# Shaping a minibinder for an RNA 2',3'-cyclic phosphodiesterase

The starting design is a 71-residue minibinder whose three helices and long central loop lie against an RNA 2',3'-cyclic phosphodiesterase from Sporosarcina. Every structure and binding outcome here is a computational prediction, not a measurement.

Target: MAQHYFIGITAADSASELAEKFRVKYLLKEKYKVLPHKDDLHITMRYIGEMNEKSAEMLISSLHKIASDHPCFSTSLTGLEFFGSSTGPRVVYLSVKKVNAMCNLQRQIARRTEKILDLEKDTRFVPHVTIAKKRKTADKMQLVKEEIIPIPIHINGFTLFKINPNVIPSYESIEYFPLKKS

Starting design: MDELYRRIRRALYDYFISPGNGDFDGDESLEEVIEVAREALEEEFGDAPPPDDPVLREAARRFLEKYGIKQ

Backbone model:
Amino acid sequence: MAQHYFIGITAADSASELAEKFRVKYLLKEKYKVLPHKDDLHITMRYIGEMNEKSAEMLISSLHKIASDHPCFSTSLTGLEFFGSSTGPRVVYLSVKKVNAMCNLQRQIARRTEKILDLEKDTRFVPHVTIAKKRKTADKMQLVKEEIIPIPIHINGFTLFKINPNVIPSYESIEYFPLKKS
Amino acid sequence: MDELYRRIRRALYDYFISPGNGDFDGDESLEEVIEVAREALEEEFGDAPPPDDPVLREAARRFLEKYGIKQ
């Protein structure tokens, strides 16, 4: 079975309670096929797909170098948003404040990953924590974007995850990359 | 074919792979990929080919071949 990977930042501790609140409020369990497990909640930095062991070793080495030079930083959960139509959203997510440090880290990760793995260049970054995806039906629903009192997220590192699609929780940590403490 | 195909390929990448829209696990079905492509094209261009359009289906199949988990 092919092994698929992505680079992300876990949000399990910071996002689980808020995710459950919105899932109940909008009856998302009834409307979506996939509600990520609390331990799978994350902010995606770069999707990878398949990679061989040699490329993985090169990538891991480069990611540690990026992490050793990038300071820790903070951001926040800011509300409920969605991708797709407001009457039938494809993805429902918790919005994450797009601070400069996060954009800088994402760019460095993406550029190195793309070079090592010969992947297409990313064109946008909207940091988010998916809480529901893959609609069960095409029935219209009502979802309203909501702002919240910001919930801080402290970013101390990022992770190379392996995807195990028939297991819950599905995302296995392969390597953790601690950021530079100061 | 070339222009429509390129629009679909770009839309699928932006909506599944790019972290600005994406949340791809690799196990999505062909029909799920087609649905996303049509939604993306409707949002961006105000129109999308029907689900059985051969260019659309081929683009979705190639997307899964490149990024999807093999079955």

The binder's first helix forms salt bridges from R9 and D14 to target E120 and R124. Its loop runs past target H128, T130, K133 and K134, its second helix meets target R90, and its tail rests on target H4.

Each mutant is built on and compared with the template, the best design so far. Swaps are always in the binder; target residues are labelled as such.

## 1. G20S

Q: Loop residue G20 grazes target F83 and V126. True or false: G20S weakens predicted binding.

A: False; it barely shifts. Serine rests against target R124 and V126, apparently fitting without adding much. The template stays.

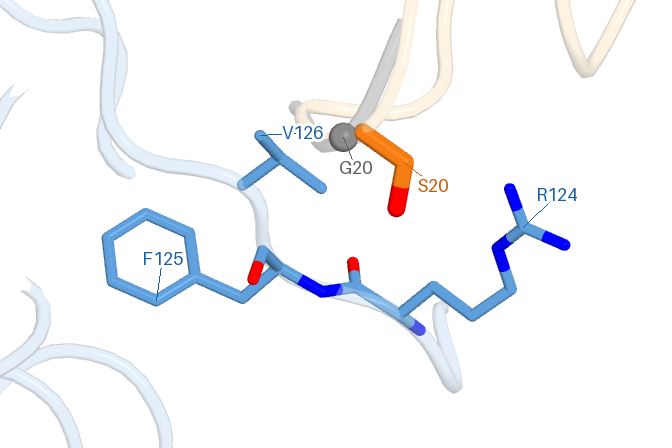
G20S beside target R124, F125 and V126, with the old side chain gray, the new one orange and target residues blue. In every panel, a dashed line is a polar contact in that particular model; only those that persist from model to model count as bonds in the text.

## 2. K70A

Q: Tail residue K70 brushes target E50. What is K70A's predicted effect on binding?

A: None. Alanine makes no lasting contact, suggesting that the lysine contributes little. The swap is not kept.

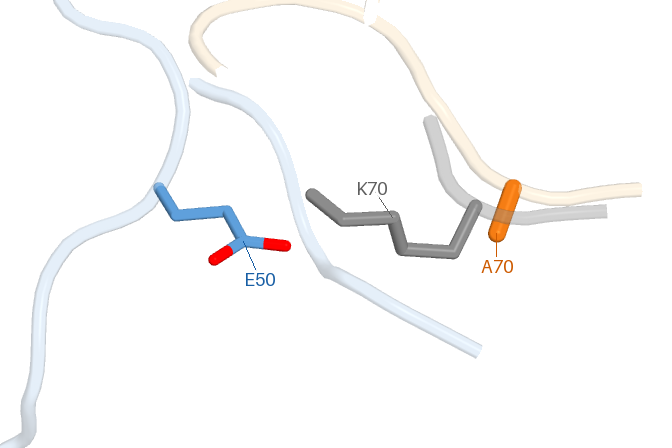
K70A near target E50.

## 3. F24L, D25N, G68K

Q: In the loop, F24 lies against target Y47, while D25 pairs with target K133 and hydrogen-bonds to target Y171. G68 skims target H4. Are F24L, D25N and G68K together expected to increase affinity?

A: No; little change is expected, although the binder shifts. L24 meets target H4 and Y47, N25 target I163, and K68 target E50. The loop's salt bridges to target K133 and K134 disappear, so gains may offset losses. The template stays.

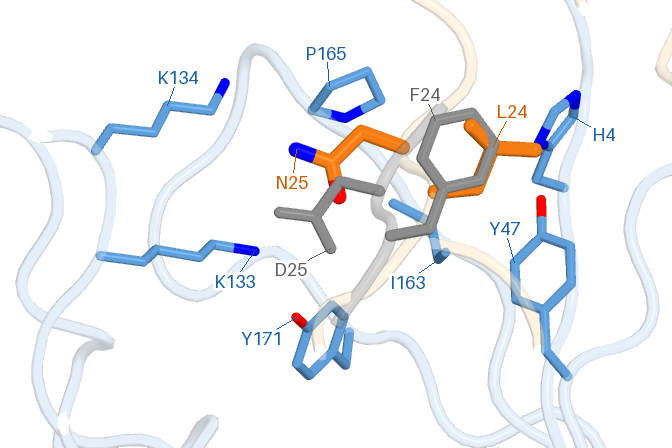
F24L and D25N among target H4, Y47, K133 and I163.

## 4. I17Y, D25Y, I69T

Q: I17, in the first helix, touches target Y47, D25 pairs with target K133, and tail residue I69 touches target H4. Do I17Y, D25Y and I69T make the modelled binder less effective?

A: Yes, less effective, and they are dropped. No reliable placement emerges. Added bulk, lost charge or lost hydrophobic contact could each be responsible.

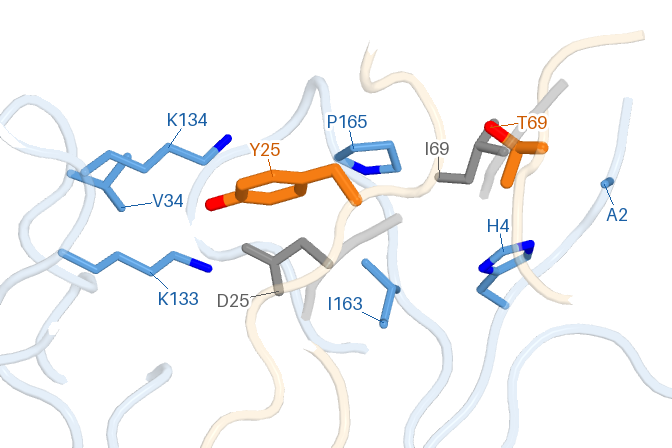
D25Y and I69T near target H4, K133, K134 and I163.

## 5. Y67D

Q: Y67, in the third helix, hydrogen-bonds through its backbone to target Y47. Is Y67D a predicted upgrade?

A: No, a downgrade, so the template stays. The binder's position becomes uncertain. One possible cause is repulsion between aspartate and nearby target E120.

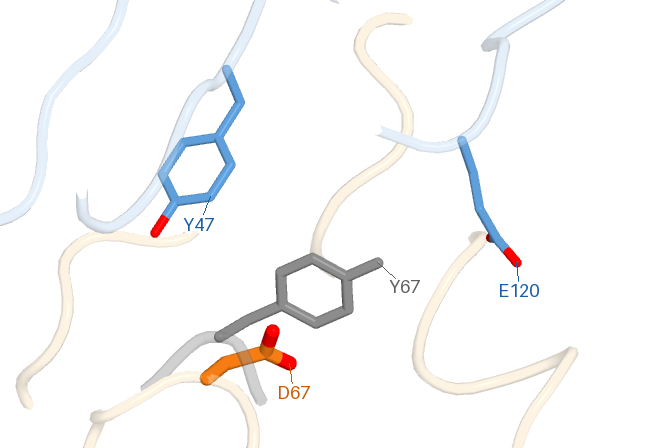
Y67D near target Y47 and E120.

## 6. I69K

Q: I69 leans on target H4. True or false: I69K makes a weaker binder in the model.

A: True, and it is discarded. The model cannot dock it convincingly. A charged lysine probably replaces isoleucine poorly against the histidine ring.

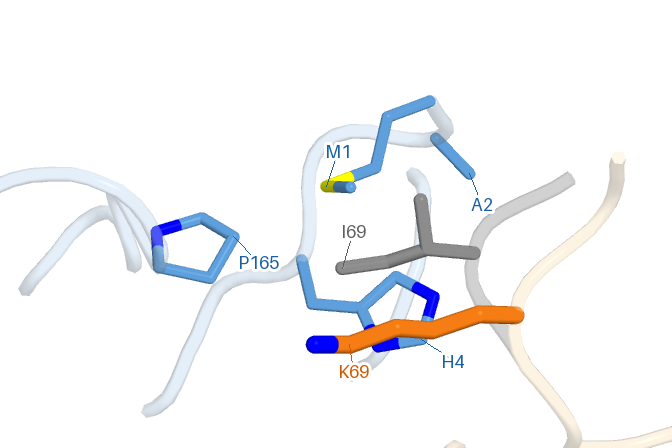
I69K beside target A2, H4 and P165.

## 7. D25R

Q: D25 links to target K133 and Y171. What verdict describes D25R's predicted effect on binding?

A: Decline. No trustworthy arrangement is found, plausibly because a long, positive side chain now faces the target's lysine. Aspartate stays.

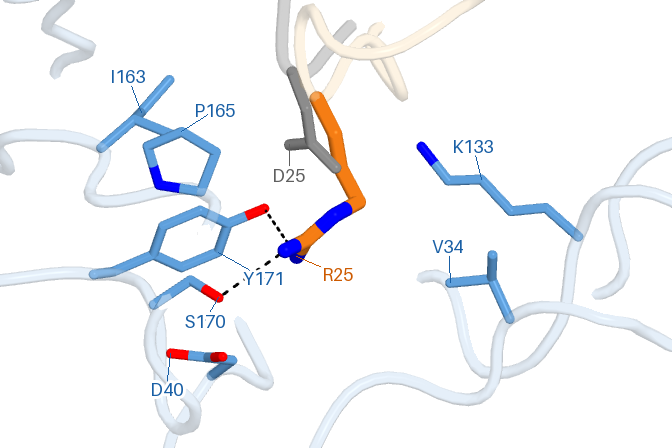
D25R near target K133, I163 and Y171.

## 8. Y13F

Q: Y13, in the first helix, lightly touches target R46, E120, K121 and D122. Is Y13F expected to raise affinity?

A: No; no real change is expected. Phenylalanine sits against target E120, and the hydroxyl seems dispensable here. The template stays.

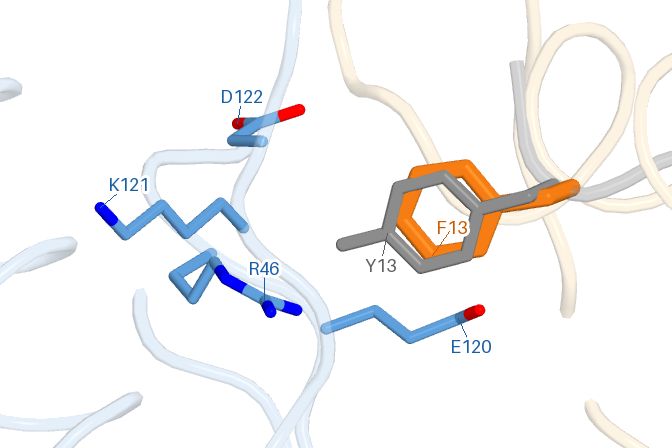
Y13F beside target R46, E120, K121 and D122.

## 9. Y13F, D23F, G68D

Q: Y13 and G68 make only glancing contacts, while loop residue D23 hydrogen-bonds to target T130 and, through its backbone, target K133. Do Y13F, D23F and G68D render the binder less effective in the prediction?

A: Yes, and its placement is unresolved. Since Y13F alone is neutral, suspicion falls on the bulky ring entering a polar site at 23, or the new acid at 68. None is kept.

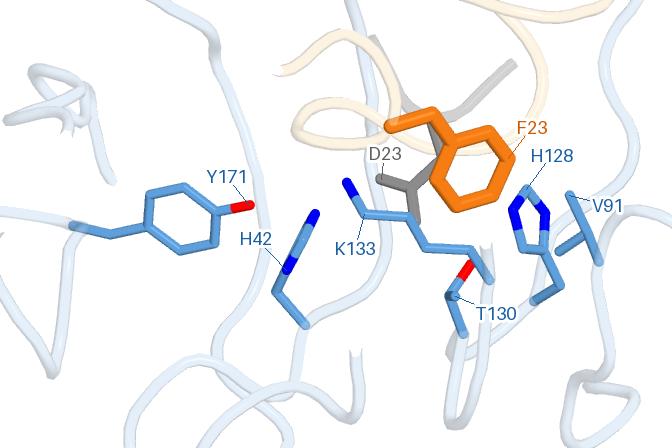
D23F among target V91, H128, T130 and K133.

## 10. P19S

Q: Loop residue P19 makes a backbone hydrogen bond to target H128. Does the model count P19S as an upgrade?

A: Yes, an upgrade, and it becomes the template. S19 hydrogen-bonds to target D122 through both backbone and side chain, bonds to the backbone of target R124, and nestles against target F125. Serine offers a hydroxyl and a backbone NH, both absent from proline, which likely explains the gain.

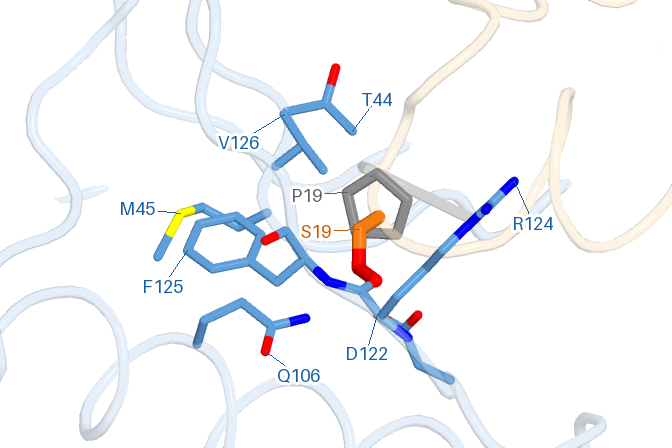
P19S beside target D122, R124, F125 and V126.

## 11. Y15K, N21Q, D23E

Q: In this template, first-helix Y15 grazes target R124, loop residue N21 touches target F83, and D23 hydrogen-bonds to target H128, T130 and K133. True or false: Y15K, N21Q and D23E weaken predicted binding.

A: False; it strengthens, and all three are carried forward. K15 and Q21 make backbone hydrogen bonds to target R90, although K15 also brings like charges close. E23 lies along target V91, keeps the bond to target T130 and gains a salt bridge with target K133. Glutamate's extra reach may help, but no swap can be credited alone.

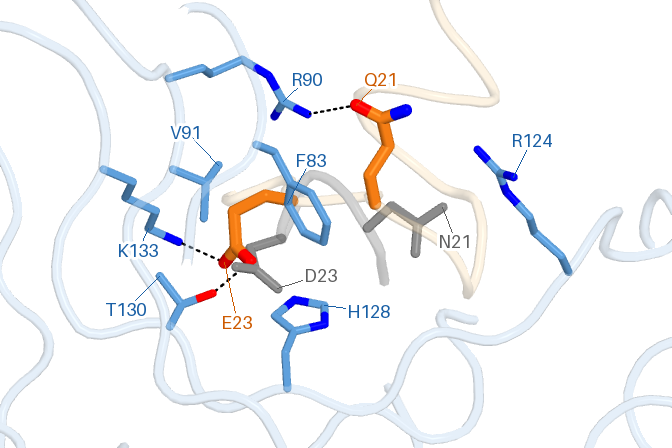
N21Q and D23E among target F83, R90, V91, T130 and K133.

## 12. Y13D, E23T, D27E

Q: Y13 rests on target E120, E23 engages target T130 and K133, and loop residue D27 brushes target K134 and P165. What follows for predicted binding from Y13D, E23T and D27E?

A: Decline, and a large one. D13 puts an acid beside target E120, whose salt bridge with binder R9 disappears. T23 loses the salt bridge to target K133 and the bond to target T130, while E27 touches target P165. Both disrupted sites probably contribute. The template stays.

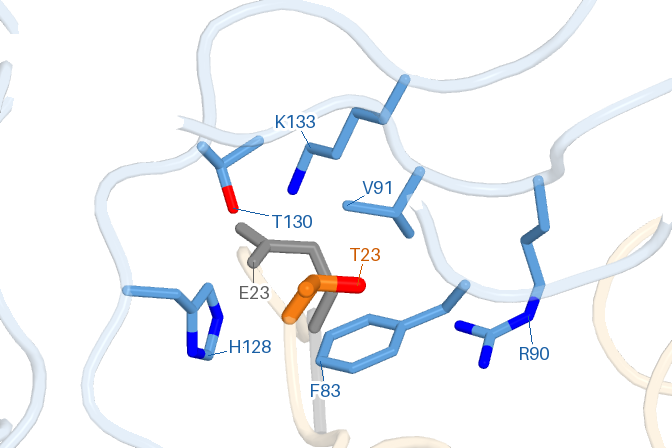
E23T near target V91, T130 and K133.

## 13. E23P

Q: E23's side chain bonds to target T130 and pairs with target K133. Is E23P expected to increase affinity?

A: No; a large decrease is expected, and it is rejected. Proline still touches target V91 and T130 and keeps a backbone bond to target K133, but the carboxylate's interactions vanish. Binder K15 also loses hold of target R90. This single swap suggests that the acid matters, though proline may also distort the loop.

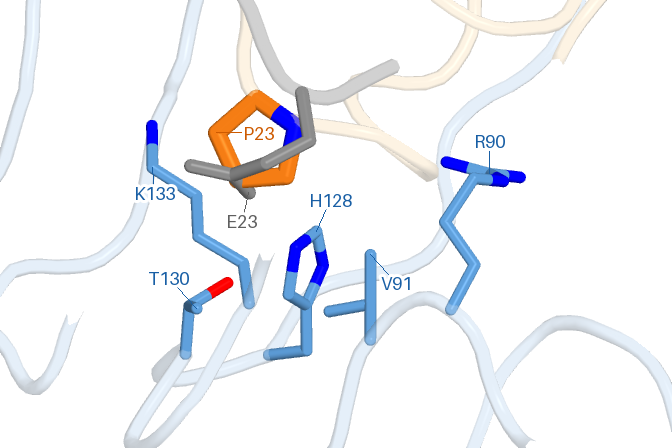
E23P near target R90, V91, T130 and K133.

## 14. Y67R

Q: Y67 now makes a backbone hydrogen bond to target H4. Does Y67R leave the modelled binder less effective?

A: No, more effective, and this is the new template. R67 keeps the same bond, so its direct contacts do not explain the gain. Positive charge may suit nearby target E50 and E120, consistent with aspartate's decline here. Elsewhere, E23 gains a bond to target H128, and D25 trades target K134 for I163 and Y171.

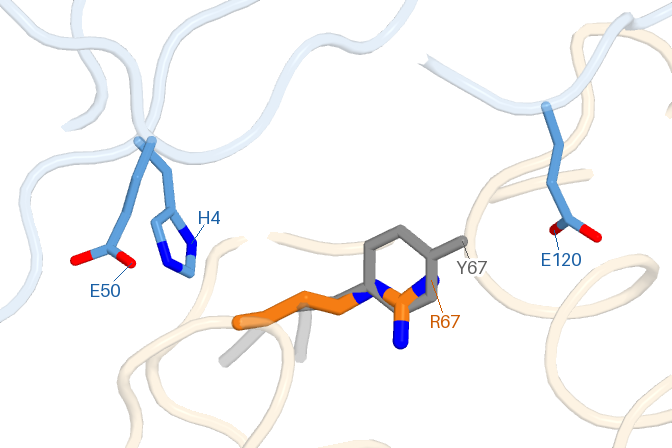
Y67R near target H4, E50 and E120.

## 15. S19N, Q21N, E23Q

Q: S19 bonds to target D122 and V126, Q21 to target R90, and E23 to target H128, T130 and K133. Are S19N, Q21N and E23Q a predicted upgrade?

A: No, a steep downgrade, so the template stays. N19 reaches the backbone of target M45 but loses the side-chain bond to target D122 and the backbone link to target V126. N21 keeps one bond to target R90, and Q23 retains only its contact with target V91. The thinner polar network is the likely cause, though no swap is isolated.

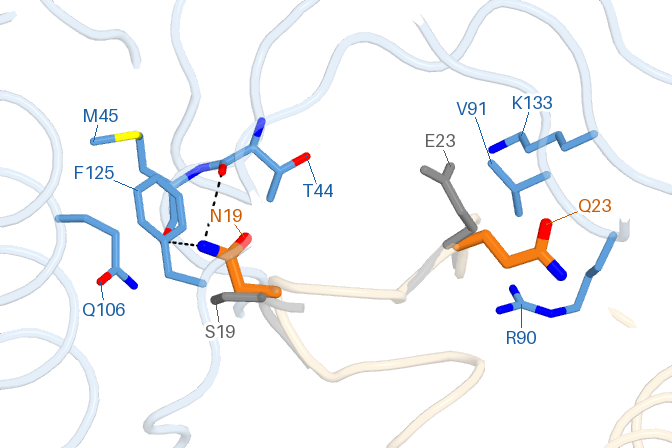
S19N and E23Q among target M45, V91, F125 and K133.

## 16. Q71L

Q: Terminal Q71 has no persistent target contact. True or false: Q71L lowers predicted affinity.

A: False; it hardly moves. Leucine also stays clear of the target, which probably explains why. The swap is not kept.

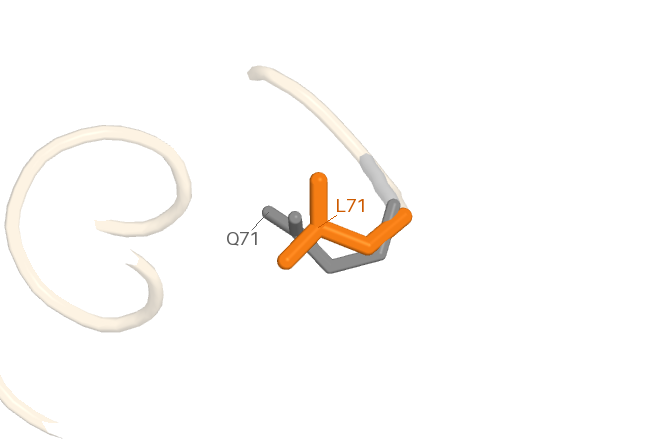
Q71L, with no target residue close enough to show.

## What this target wants

The best design is mutant 14, carrying Y15K, P19S, N21Q, D23E and Y67R. It is predicted to bind far better than the start, with a confidently modelled interface.

Final design: MDELYRRIRRALYDKFISSGQGEFDGDESLEEVIEVAREALEEEFGDAPPPDDPVLREAARRFLEKRGIKQ

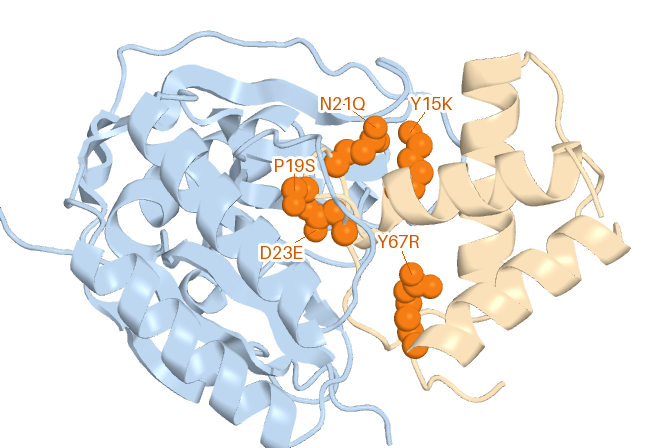
The final complex, with the target pale blue, the binder pale orange and changed side chains as orange spheres.

The predictions favor a polar, acidic central loop. Position 19 suits a small hydrogen-bonding serine beside target D122, and 23 suits glutamate reaching target H128, T130 and K133. Acids at 25, 27 and 28 face target K133 and K134. K15 and Q21 hold target R90, though their separate value is untested.

Around the loop, the modelled interface keeps salt bridges from R9 and D14, an aromatic ring at 13, and hydrophobic side chains at 17, 24 and 69 against target Y47 and H4. Arginine is favored at 67, while the swaps at 20, 70 and 71 matter little.

The predictions argue against proline at 19 or 23, arginine at 25, aspartate at 67 and lysine at 69. Combinations that remove the acid at 23 also fare poorly, including one that places an acid at 13 beside target E120.